Q: The starting design is a 94-residue minibinder: MSEAERRRLRRIAREFDREFRREIEEDPDIELLVRLGIAGLFGGSKDPDSPASILAVSESDLRVLLRLLERVARESDDEIARKAARVLRRALAQ

Its target is a glutathione S-transferase C-terminal domain-containing protein from Sphingosinicellaceae: MNTRRQYPGFALAADARADVRRVEALWEEGLARFGGPWLAGPDWGAADIMFTPVASRFTTYDVALSPAAEGLRQRLMAHPFMAEWCAAAETEGHVLARYER

The two are predicted to dock like this:
């Protein structure tokens, strides 16, 4: 069992793996349709905001993604909006995982 | 995820469809953007009755999303963000 960099108890059930692949496909569809670097094209917007919790969880659980989806995950995590997300989640007293990678 | 949380997410999805109905019918780009936004709420799951995904959005997530959508709507006069915030605000007031 590989546990070096994964949180205890996180095992991708079949439904979670299917959800990851579906998000990956949706991200690829948006990037292809609108040209990137964001989901609606050149400007970060509402669709990117709505996927911020997912991007955070992909990072926390070290989820493997296609090259295009991994690029978007990194861009979302680097956006100043993500710092506010992490701070707000901590303030709500709900810590899904540690901040460290 | 609780059954109450699932019911709230289903209401939000229906309200997004209502809020953007004309745009969705007339503009396939808006249709995709709305579909993406709804998918984000369900962590990529198509069916809110599916077993809970650890990727799914919680009530505390919704509150942060609302705050940030309101900021973007105000700062950049973004109508999509404004309409999305209206939907979330209603859902969280219930």
């Amino acid at each position: 069992m590989n546990t070096r960099r994964q949180y205890p108890g996180f095992a991708l059930a079949a439904d979670a793996r299917a959800d990851v692949r579906r998000v990956e496909a949706l991200w690829e569809e948006g990037l292809a349709r609108f040209g990137g670097p964001w989901l609606a094209g050149p400007d970060w917007g509402a669709a990117d905001i709505m996927f911020t919790p997912v991007a955070s969880r992909f990072t926390t659980y070290d989820v493997a993604l296609s090259p295009a989806a991994e690029g978007l995950r990194q861009r979302l995590m680097a956006h100043p909006f993500m710092a506010e997300w992490c701070a707000a989640a901590e303030t709500e007293g709900h810590v899904l995982a540690r901040y460290e990678r | 995820m609780s059954e109450a949380e699932r019911r709230r997410l289903r209401r939000i999805a229906r309200e997004f469809d209502r809020e953007f109905r004309r745009e969705i019918e007339e503009d396939p780009d808006i249709e995709l953007l709305v579909r993406l936004g709804i998918a984000g709420l369900f962590g990529g799951s198509k069916d809110p009755d599916s077993p809970a995904s650890i990727l799914a959005v919680s009530e505390s997530d919704l509150r942060v999303l609302l705050r940030l959508l309101e900021r973007v709507a105000r700062e950049s006069d973004d109508e999509i963000a404004r309409k999305a915030a209206r939907v979330l605000r209603r859902a969280l007031a219930q």

How does the binder sit?

A: Every structure and outcome here is a prediction, with no experiment behind it. The binder's helix 2 lies against target L26, R33, F34 and F51. The following loop reaches target D19, R22 and R57, and helix 3 covers target I49, M50, P53 and W85. Each mutant alters the running best binder and is compared with it.

Q: What does F16R do? This helix 1 phenylalanine rests on target M50.

A: It is predicted to weaken binding. The arginine finds no lasting partner, and helix 2 loses its polar links to target R33. Charge probably suits this nonpolar spot poorly.

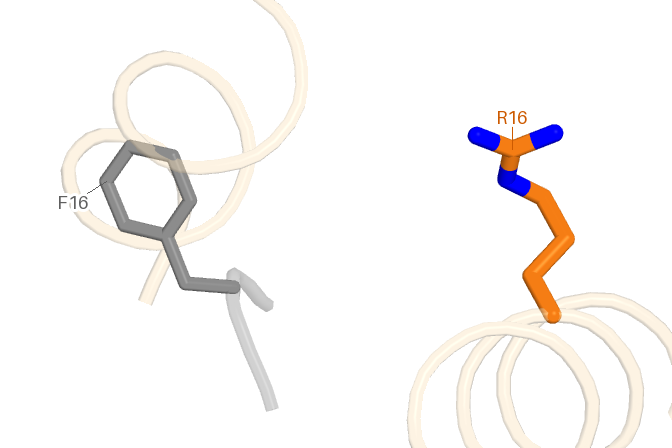
F16R, with the old binder overlaid on the new pose, old side chain gray and new orange; target residues, blue elsewhere, are too distant to draw. Throughout, dashed lines are the polar contacts of just the one model drawn; only those that persist from model to model count as bonds in the text.

Q: And L36I, where helix 2 meets target L26 and F51?

A: Predicted binding is about the same. Isoleucine reaches both partners, apparently supplying similar hydrophobic bulk.

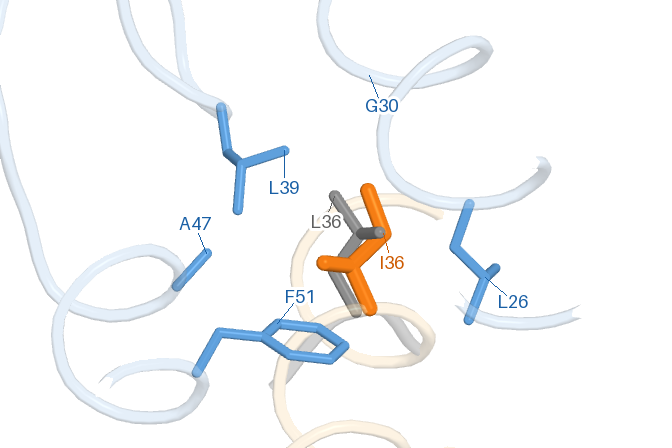
L36I beside target L26, A47 and F51.

Q: In helix 3, L65 touches target I49, M50, P53 and W85, and L69 touches target A46 and I49. What about L65V/L69P?

A: The pair is predicted to destabilize the complex. Valine keeps only target I49 and P53, and proline only target I49. Shorter side chains or a proline-distorted helix could be responsible.

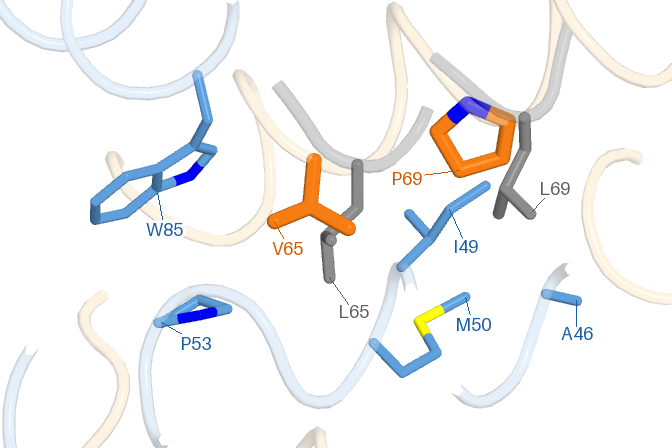
L65V/L69P with target A46, I49, M50, P53 and W85.

Q: L32S replaces a helix 2 leucine lying across target E29, R33 and F34. What follows?

A: Expected binding hardly changes. Serine has no stable contact, but the binder shifts, bringing its I30 to target A40 and its V34 to target A46 and A47, which may compensate.

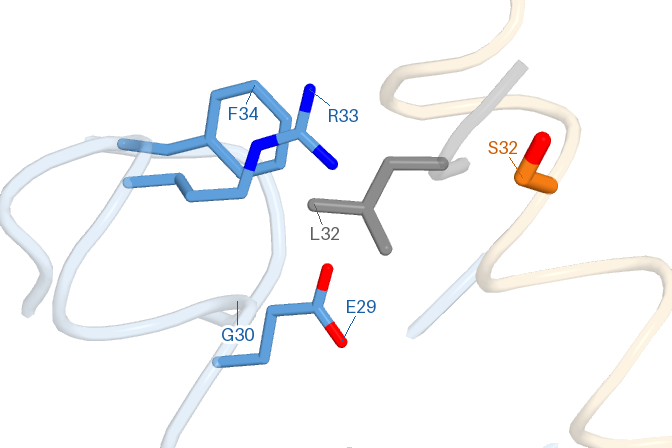
L32S near target E29, R33 and F34.

Q: What about L36P/A39P in helix 2? The leucine sits against target L26 and F51, which the alanine only grazes.

A: This is expected to be a weaker binder. Binder P36 just brushes target R22, and binder P39 holds nothing. The prolines probably disrupt the helix.

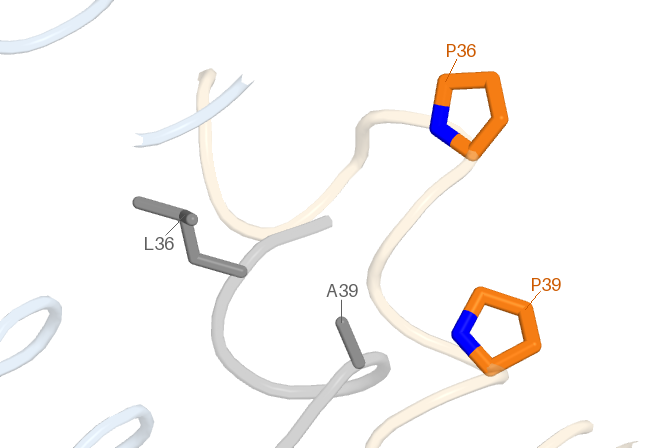
L36P/A39P, with the old binder overlaid on the new pose and no target residue near enough to draw.

Q: Helix 2's D29 forms a salt bridge with target R33 and touches target F34. How does D29N fare?

A: The complex is predicted to be about equally stable. Asparagine hydrogen-bonds to target R33 and still meets target F34, so a neutral polar group seems sufficient.

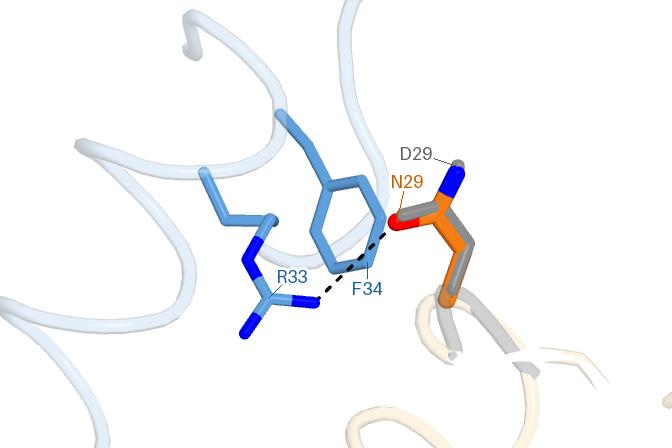
D29N with target R33 and F34.

Q: And P51K/L55E in the loop? The proline has no regular partner, while the leucine contacts target V20, R57 and F58.

A: Together they are predicted to weaken binding. Lysine stays unengaged. Glutamate gains a salt bridge and backbone hydrogen bond to target R57 but leaves target V20 and F58, perhaps a poor trade for hydrophobic packing.

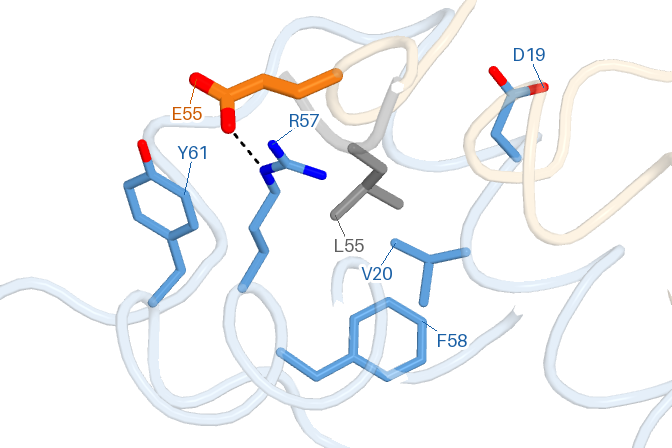
L55E among target V20, R57 and F58.

Q: A81V changes a helix 4 alanine that scarcely reaches target A46. What happens?

A: It is predicted to strengthen binding greatly, and this mutant replaces the start as the running best. Valine settles against target G45 and A46, and binder L65 gains target F81. The added methyl groups probably fill space beside the small glycine and alanine.

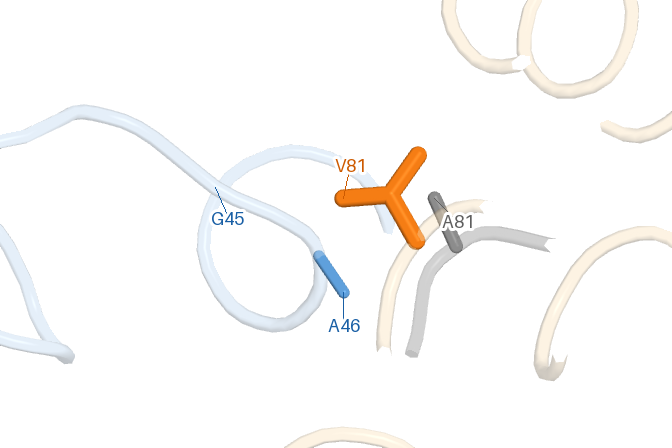
A81V beside target G45 and A46.

Q: What about L32V/R35Y in helix 2? The leucine touches target E29, R33 and F34; the arginine pairs with target E29 but sits near the similarly charged target R33.

A: Predicted binding stays about level. Valine keeps target R33 and F34, while tyrosine makes no lasting contact. Losing both an attraction and a repulsion may even out.

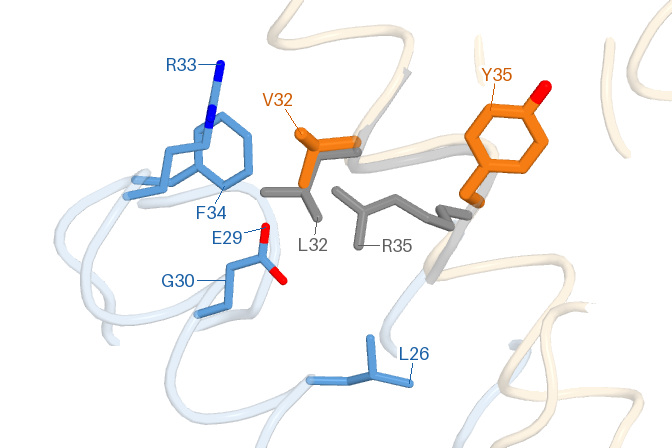
L32V/R35Y near target E29, R33 and F34.

Q: L32P/R67I changes that same leucine and a helix 3 arginine that skims target A88. The result?

A: It is predicted to destabilize the complex. Proline still meets target R33 and F34, and isoleucine has no partner. Since other replacements of binder L32 are tolerated, helix distortion is plausible, though R67I may contribute.

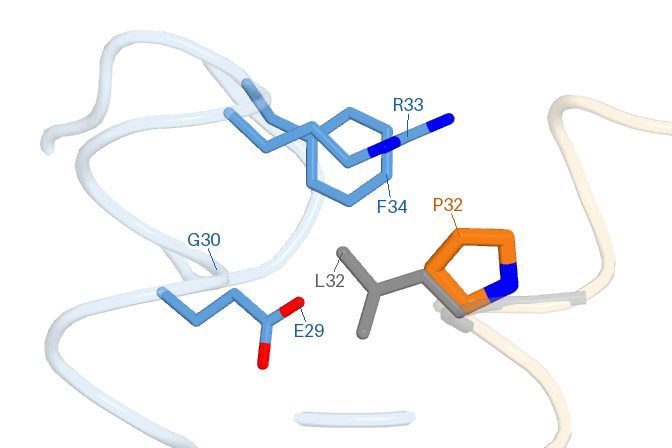
L32P near target E29, R33 and F34.

Q: And D29L/L36I, where the aspartate contacts target R33 and F34, and the leucine target L26, A47 and F51?

A: The mutant is expected to be a weaker binder. Binder L29 retains only target F34, and binder I36 only target F51. L36I and D29N each made little difference earlier, so losing the polar link to target R33 is the likelier cause.

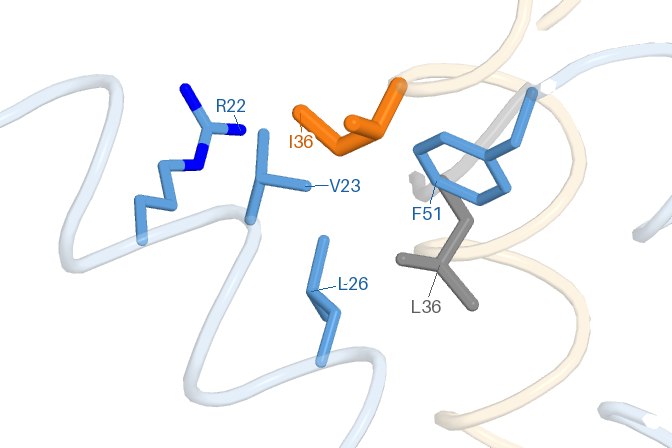
L36I with target L26 and F51, the old binder overlaid on the new pose.

Q: The binder's loop G44 lightly touches target D19, R22 and V23, and helix 3's V72 lies against target W44, I49 and F81. What of G44N/V72L?

A: It is predicted to weaken binding sharply. Asparagine leans on target R22, and leucine loses target F81. The loop may need glycine's flexibility, or leucine may fit badly; the effects cannot be separated.

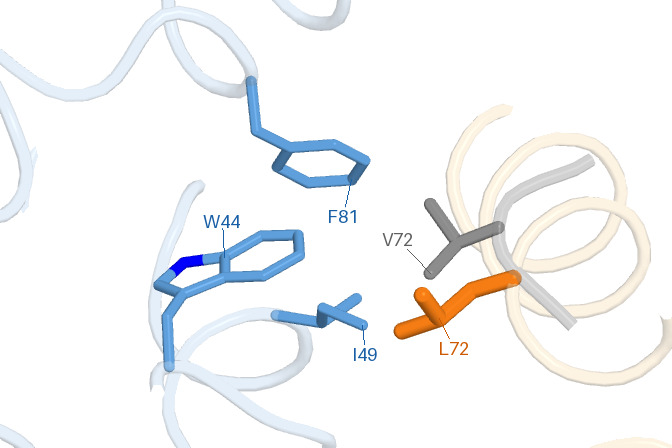
V72L with target W44, I49 and F81.

Q: How about L41R, where helix 2 rests on target M50?

A: This mutation is predicted to destabilize the complex severely. Arginine only grazes target F51 and V54, and binder P28 and D29 lose their links to target R33. The hydrophobic patch probably accommodates charge poorly.

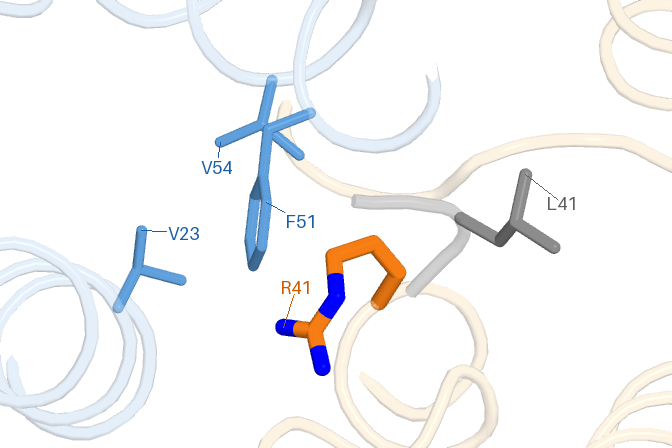
L41R with target V23, F51 and V54, the old binder overlaid on the new pose.

Q: And L33M/L65H? Helix 2's L33 contacts target F34 and A40, and helix 3's L65 contacts target I49, M50, P53 and F81.

A: Little change in binding is expected. Methionine keeps both partners. Histidine stays on target M50 and P53 and hydrogen-bonds to the backbone of target I49, possibly offsetting lost packing.

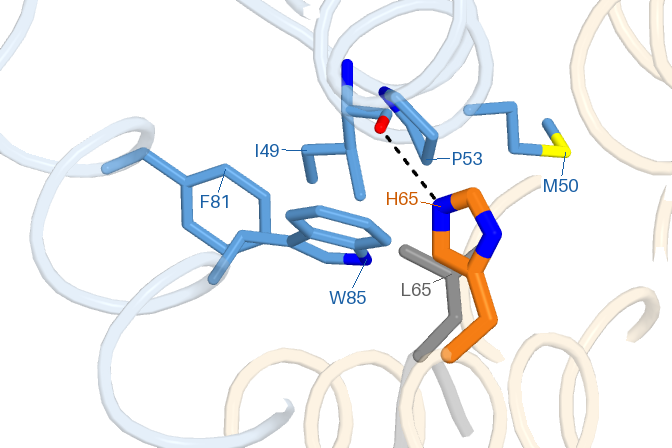
L65H among target I49, M50, P53 and F81.

Q: What does L32A do, trimming the leucine on target E29, R33 and F34?

A: Predicted stability is essentially unchanged. Alanine still reaches target R33 and F34, although binder R35 loses its salt bridge to target E29. Bulk seems unnecessary here.

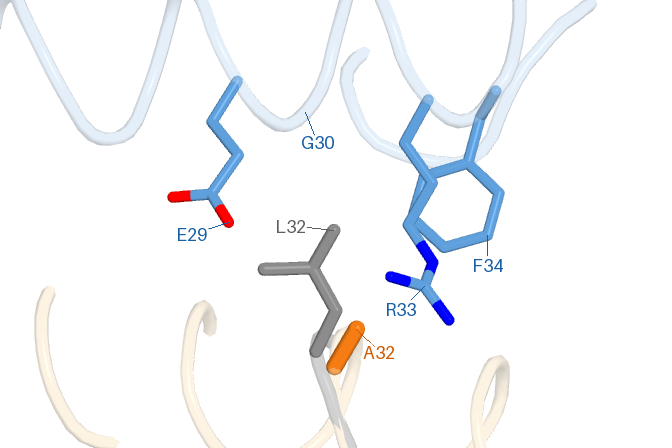
L32A near target E29, R33 and F34.

Q: S45K/S76T changes loop serines, the first brushing target D19 and R22, the second without a partner. What happens?

A: The pair is predicted to strengthen binding and joins A81V in the running best. Lysine brushes the same residues and threonine stays unengaged, so the contacts do not explain the gain.

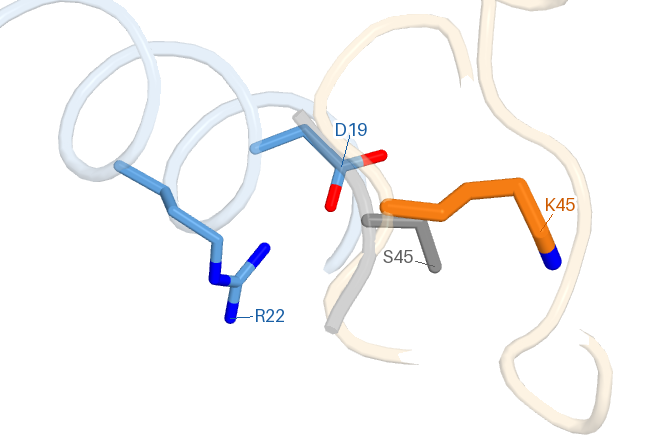
S45K near target D19 and R22.

Q: What about A39L/G44H? The helix 2 alanine grazes target L26 and F51, and the loop glycine's backbone now hydrogen-bonds to target R22.

A: This is expected to be a weaker binder. Leucine settles on target L26, but histidine loses the hydrogen bond and only skims target D19 and R22. Replacing glycine may again be the cost, though it is never tested alone.

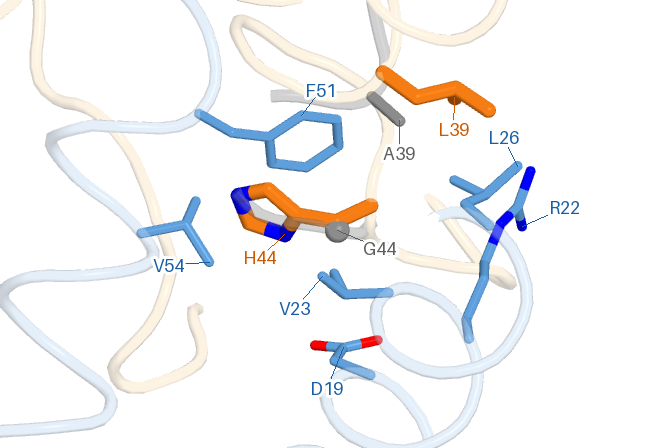
A39L/G44H with target D19, R22, L26 and F51.

Q: And G37S/S58T? The helix 2 glycine scarcely meets target M50, and the loop serine has no lasting contact.

A: These are predicted to stabilize the complex and are carried forward. The new serine presses against target M50, while threonine just reaches target R57. Snugger packing on the methionine may help, but neither mutation is isolated.

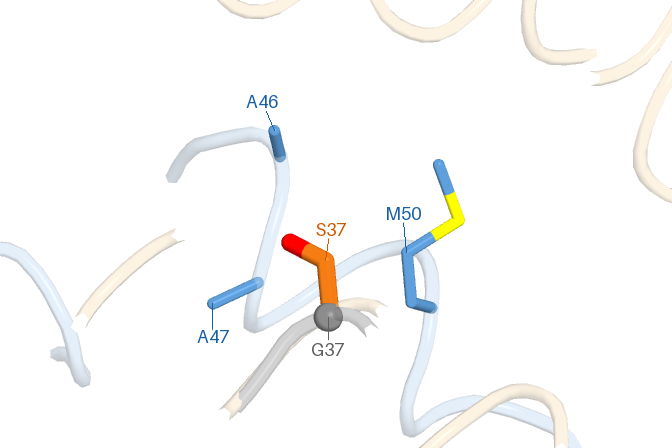
G37S beside target A46, A47 and M50.

Q: Which design is best overall?

A: G37S/S45K/S58T/S76T/A81V, which has a confidently modelled interface and is expected to be a much stronger binder than the start: MSEAERRRLRRIAREFDREFRREIEEDPDIELLVRLSIAGLFGGKKDPDSPASILAVTESDLRVLLRLLERVARETDDEIVRKAARVLRRALAQ

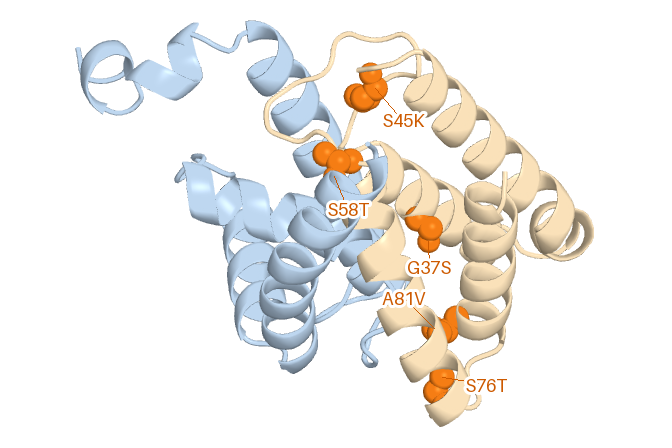
The final complex, target pale blue and binder pale orange, with side chains changed from the start as orange spheres.

Q: What does this target want from a binder?

A: The predictions favor a hydrophobic center: binder L36 on target L26 and F51, binder L41 and L69 on target M50, binder L55 on target V20 and F58, and binder L65, L68 and V72 around target F81. The clearest gain comes from valine at binder position 81, against target G45 and A46.

Around that center they favor polar partners: aspartate or asparagine at binder position 29 for target R33, with salt bridges from binder D61, R67 and R71 to target R57, E92 and E84, respectively. S45K/S76T and G37S/S58T are favored as pairs, and binder position 32 tolerates smaller residues.

They disfavor arginine at binder positions 16 and 41. Judging only from combined mutations, they also argue against prolines within helices 2 and 3, glutamate at binder position 55, and replacing binder G44.